# Designing a minibinder for a thioredoxin family protein

The target was a thioredoxin family protein from the Bacteroidota/Chlorobiota group.

Target sequence: MKTIKLSAAVLIFLTAFTTARSQNSVGFDAGLKEAKSSGKMVLLDVYSDSDNWSKKMDAEVLSTERVKSALSGIVFIRLNIDQSGKYNYNGKSYSTSELAKLFGGTGYPSFSFMNPDGSIIKFKYNGDEVINISGFISEEDFTEMIDFFKSGNYKSTDLSTIFTN

Starting minibinder: GLEEMKKLIKELFGNQPISDEEFDELIKLVLELKKVFKEDVKRLGGVPEEYSEEENAIIKKMKKIASKYFGPQQLKILMEIVEEFLLE

All structures and binding effects described here were predicted by computer, and none was measured.

## The binder's loop at position 16

The first design changed the binder's glutamine 16 to isoleucine, which was predicted to be severely damaging. Gln16 had rested against the target's Gly107 and hydrogen bonded to the backbone of Tyr108. Isoleucine cannot form that side-chain bond, and the design could not be placed reliably on the target.

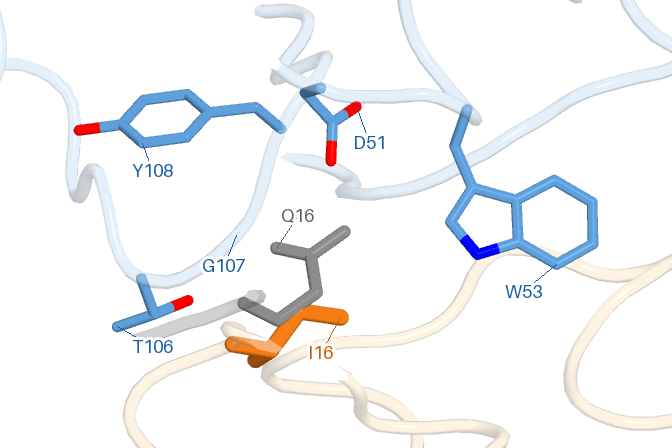
Glutamine 16 to isoleucine near the target's Trp53, Gly107 and Tyr108, with the old side chain in gray, the new one in orange and target residues in blue. The close-ups each come from a single predicted structure, whose polar contacts are dashed; the discussion ignores those that don't recur across predictions.

Changing glutamine 16 to serine was also predicted to be damaging, though less so. Ser16 only grazed the target's Gly107 and Tyr108, and the binder's Pro17, Lys68 and Tyr69 all lost contacts with Gly107. Together, the two designs suggested that this position needed both polarity and reach.

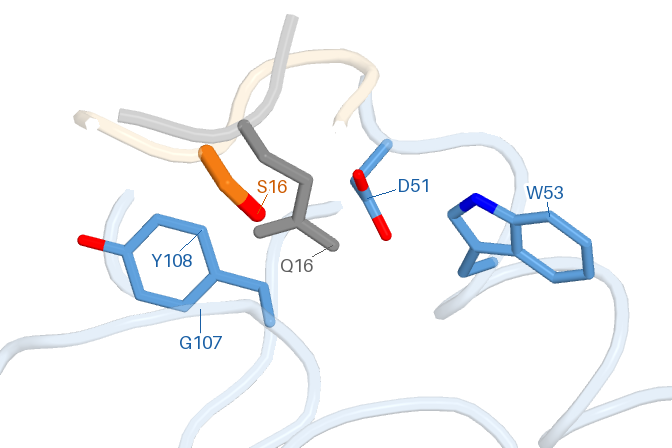
Glutamine 16 to serine, beside the target's Gly107 and Tyr108.

## Around helices 3 and 4

Phenylalanine 70 to leucine was predicted to be advantageous and became the baseline. Both side chains, in the loop between these helices, merely brushed the target's Ser134 and Gly135. Elsewhere, the binder's Gln16 traded packing on Gly107 for Trp53, Lys60 reached Gly127, and Leu12 lost its backbone hydrogen bond to Trp53. The smaller residue may have let the binder settle differently.

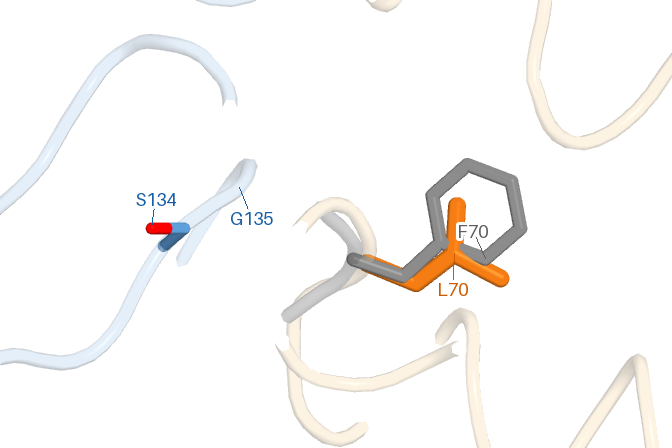
Phenylalanine 70 to leucine, with the target's Ser134 and Gly135.

Valine 47 to isoleucine was predicted to be tolerated, with no appreciable change, and was not kept. Neither version of this loop residue made lasting contact with the target.

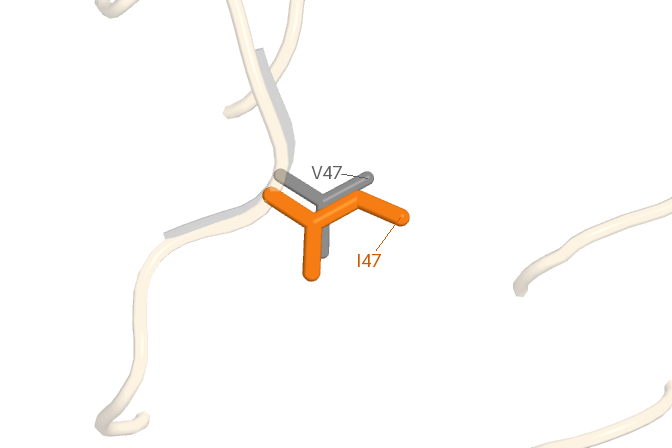
Valine 47 to isoleucine, with the old binder laid onto the new pose and no target residue close enough to draw.

The next design paired proline 72 to lysine with glutamine 74 to methionine, and the predicted effect was severely damaging. At the start of helix 4, Pro72 had packed against the target's Phe163, while Gln74 had leaned on Trp53 and hydrogen bonded to the backbone of Phe136. No dependable pose emerged. Losing either the rigid ring or the polar amide could have been responsible.

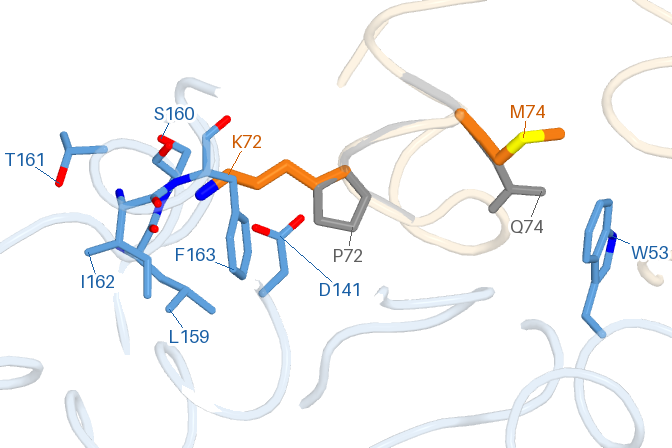
Proline 72 to lysine and glutamine 74 to methionine, laid onto the earlier pose near the target's Trp53, Asp141 and Phe163.

In helix 3, lysine 60 to glutamate was predicted to be damaging. Lys60 had touched the target's Gly127, whereas Glu60 made no lasting contact. The binder's Lys64 gained a salt bridge to Asp128, but Gln16 lost its packing on Trp53 and Lys68 its packing on Thr106. A negative charge may have been unwelcome so near the acidic Asp128.

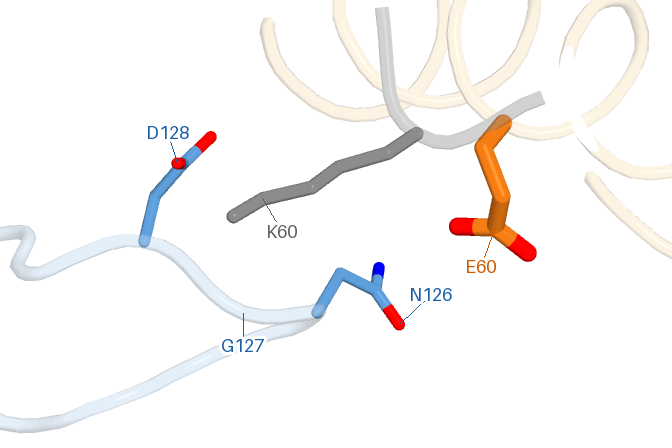
Lysine 60 to glutamate, near the target's Asn126, Gly127 and Asp128.

Further along that helix, serine 67 to tyrosine was predicted to be advantageous. Serine had scarcely reached the target, but tyrosine packed against its Tyr125, Asn126, Asp128 and Val130 and hydrogen bonded to Asp128. A large ring with a polar tip seemed well suited to this mix of greasy and polar groups. Although the binder's Lys60 lost its packing on Gly127, this design became the baseline, carrying Tyr67 and Leu70.

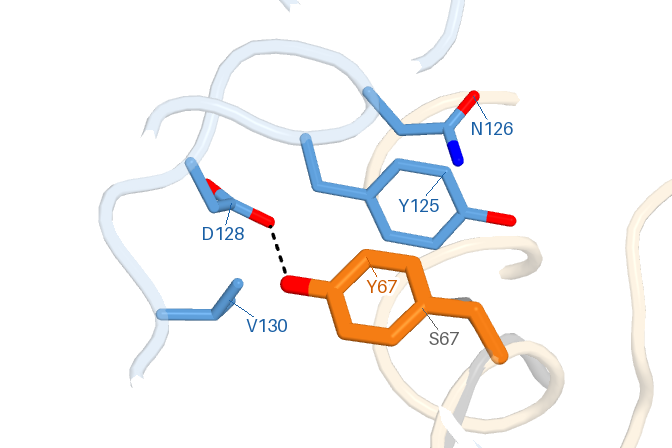
Serine 67 to tyrosine, with the target's Tyr125, Asn126, Asp128 and Val130.

Combining lysine 60 to valine with lysine 64 to leucine was predicted to be highly damaging. Both lysines had only skimmed the target around Asp128; Val60 lost touch, and Leu64 remained marginal. Such faint contacts explained little. As with Glu60, however, positive charge had been removed near an acidic residue, so longer-range attraction may have mattered.

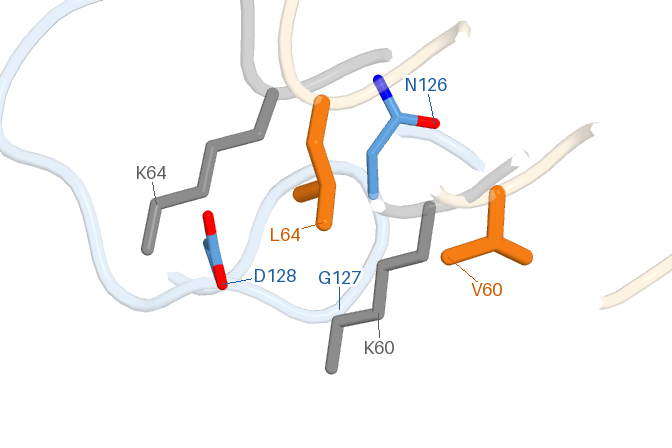
Lysine 60 to valine and lysine 64 to leucine, beside the target's Asn126, Gly127 and Asp128.

Leucine 70 to glutamate, made together with lysine 76 to leucine, was likewise predicted to be very damaging. Position 70 still only grazed the target, and Leu76 in helix 4 packed against the target's Asn165 as lysine had. The contacts offered no explanation, though placing a charge at the previously hydrophobic position 70 was one possible cause.

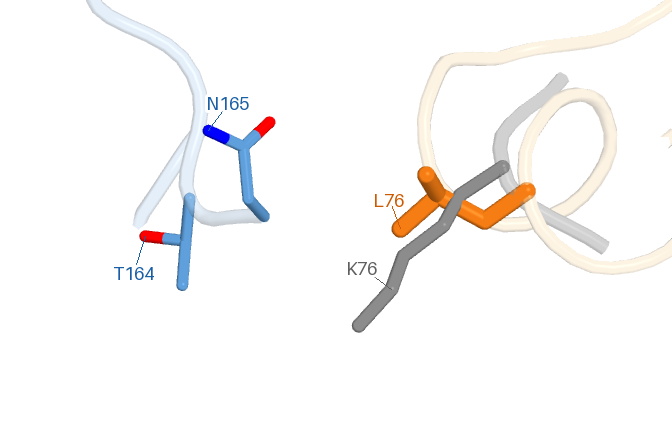
Lysine 76 to leucine, near the target's Thr164 and Asn165.

## The periphery and the start of helix 4

For alanine 57 to glutamate, the prediction was a tolerated, essentially neutral change. This helix 3 position had no lasting target contact with either side chain, and the baseline stayed as it was.

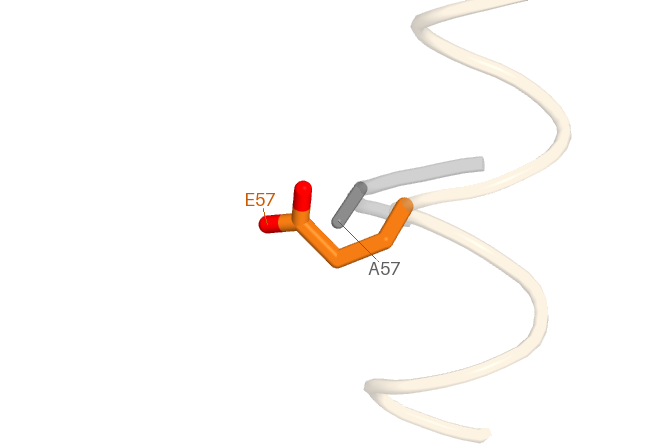
Alanine 57 to glutamate, with no target residue close enough to draw.

Valine 47 to isoleucine, now tried alongside Tyr67, was again predicted to be tolerated without benefit. The residue remained clear of the target, and valine was retained.

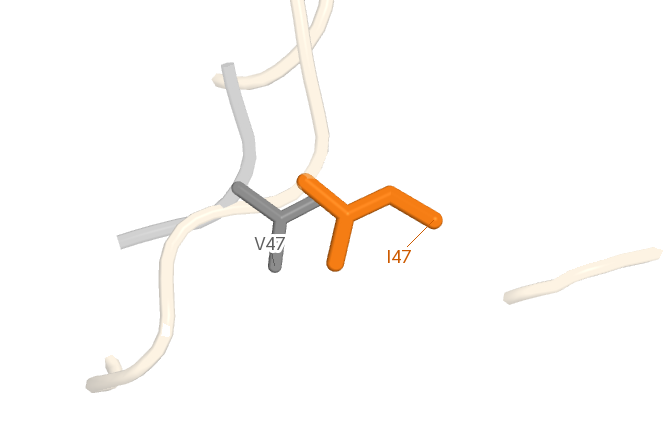
Valine 47 to isoleucine, with no target residue within drawing range.

Proline 72 to tryptophan plus glutamine 74 to phenylalanine was predicted to be severely damaging. The original residues had contacted the target's Phe163, Trp53 and Phe136, yet offering aromatic partners to these aromatic residues produced no reliable pose. Both substitution pairs tried here had enlarged position 72 and removed the amide at 74, so crowding and lost hydrogen bonding were each plausible.

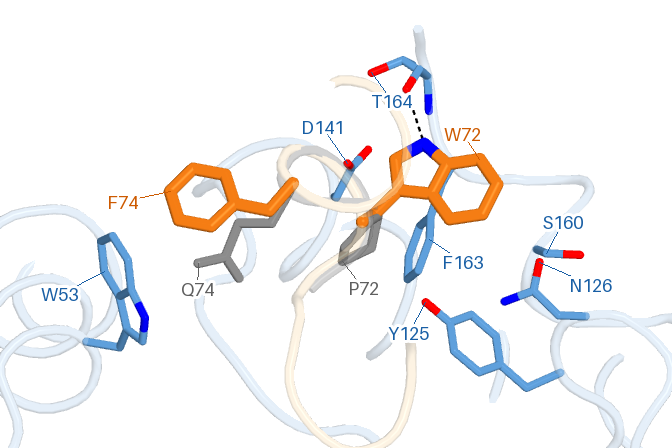
Proline 72 to tryptophan and glutamine 74 to phenylalanine, near the target's Trp53, Asp141 and Phe163.

## The loops facing Gly107 and Ser134

Proline 17 to tyrosine was predicted to be damaging. Pro17 had packed against the target's Gly107 and Tyr108. Tyr17 spread from Gly105 to Tyr108, adding a backbone hydrogen bond with Thr106 and another bond to Tyr108. Meanwhile, the binder's Gln16, Tyr67 and Lys68 lost packing on Trp53, Val130 and Thr106, respectively. The local gains may have come at the expense of the wider fit.

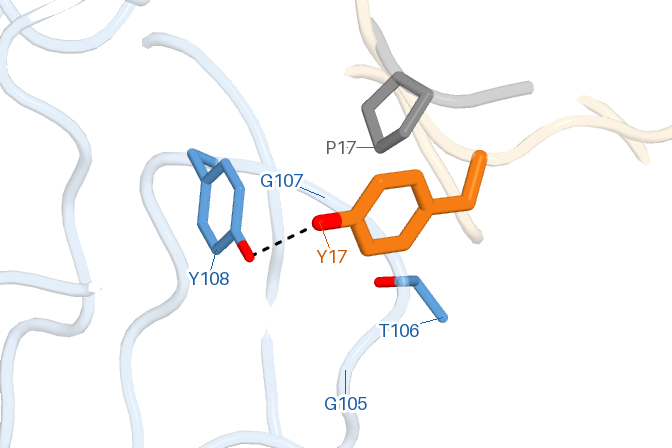
Proline 17 to tyrosine, along the target's Gly105, Thr106, Gly107 and Tyr108.

Leucine 70 to isoleucine together with glutamate 84 to methionine was predicted to be advantageous, and both entered the baseline. Ile70 only brushed the target's Trp53, Ser134 and Gly135, and position 84 in helix 4 had no lasting contact before or after. The binder's Asn15 gained a hydrogen bond to the backbone of Asn52, and Gln16 gained one to Asp51, while Gln74 lost its bond to Phe136. The benefit was probably indirect and could not be assigned to either substitution alone.

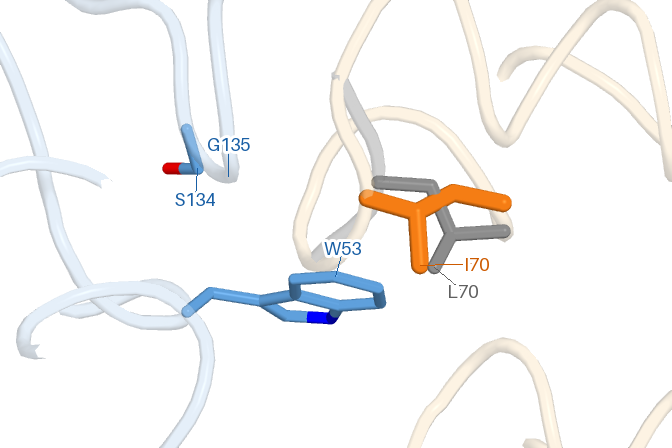
Leucine 70 to isoleucine, with the target's Trp53, Ser134 and Gly135.

Proline 17 to lysine was predicted to be strongly damaging. Lys17 touched the target's Thr106 and Tyr108 and made a backbone hydrogen bond with Thr106, but gave up proline's packing on Gly107. The binder's Lys68 and Tyr69 also lost packing on Thr106 and Gly107, respectively. Since tyrosine had fared poorly too, proline's compact, rigid ring may have held this loop in a useful shape.

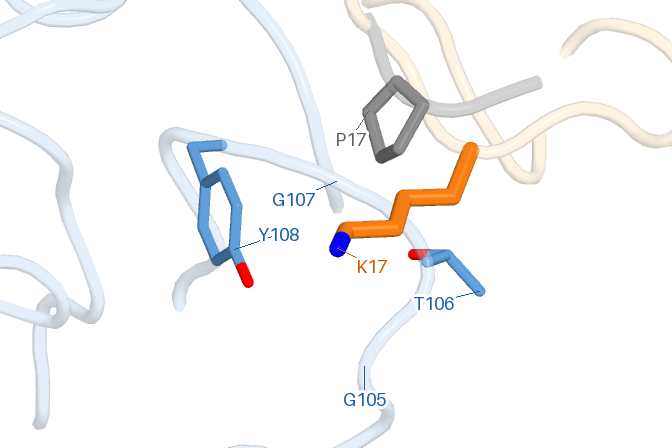
Proline 17 to lysine, beside the target's Thr106, Gly107 and Tyr108.

Pairing glutamine 16 to glutamate with tyrosine 69 to alanine was predicted to be severely damaging. Gln16 had hydrogen bonded to the target's Asp51 and the Tyr108 backbone and packed on Trp53 and Gly107; Glu16 only packed on Tyr108. In helix 3, Ala69 gave up tyrosine's packing on Gly107. The binder shifted, and its Asn15 and Pro17 lost contacts too. Glutamate lacks the amide's hydrogen bond donor and could repel Asp51, but the missing tyrosine ring may also have contributed.

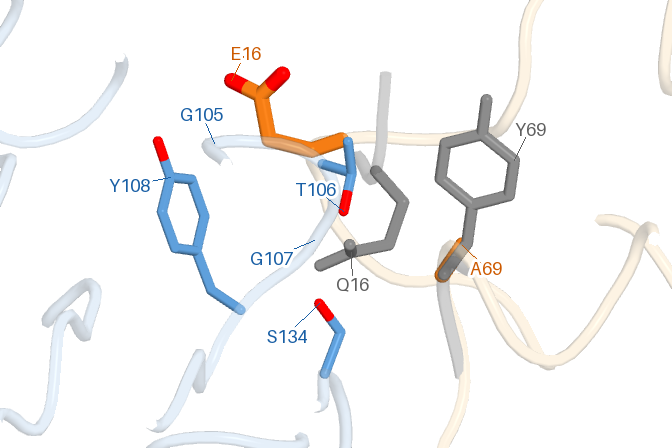
Glutamine 16 to glutamate and tyrosine 69 to alanine near the target's Gly107, Tyr108 and Ser134, with the old binder laid onto the new pose.

## What the target wanted from a binder

The best design carried Tyr67, Ile70 and Met84. It was predicted to be far better than the starting binder, with a confidently modelled interface.

Its sequence was: GLEEMKKLIKELFGNQPISDEEFDELIKLVLELKKVFKEDVKRLGGVPEEYSEEENAIIKKMKKIAYKYIGPQQLKILMEIVEMFLLE

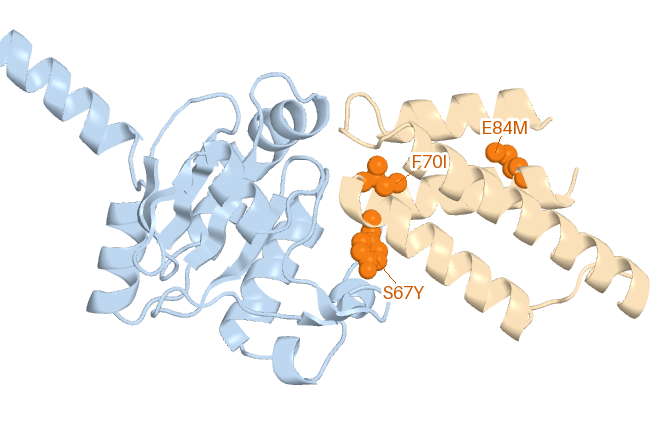
The whole final complex, with the target in pale blue, the binder in pale orange and side chains that differ from the start as orange spheres.

The predictions favored a long, neutral hydrogen bond donor at binder position 16 and a compact proline at 17, both facing the target's Gly107 and Tyr108. They also favored tyrosine at 67, covering the patch from Tyr125 to Val130 and bonding to Asp128. The backbones of the binder's Lys68 and Gly71 bonded to the target at Thr106, Gly107 and Ser134, with Tyr69 packed on Gly107, although the value of these contacts was never isolated.

Keeping Pro72 against the target's Phe163 and Gln74 against Trp53 was favored as a pair, as was keeping Lys60 and Lys64 near Asp128. Position 70 did best with a medium-sized aliphatic side chain, while the substitutions tried at 47 and 57 made little difference.

The predictions argued against short or greasy residues at 16, larger ones at 17, added bulk at 72 and 74 together, and stripping positive charge from the part of helix 3 facing Asp128. Glutamate at 16 or 70 also looked risky, though each was tried only with a second substitution.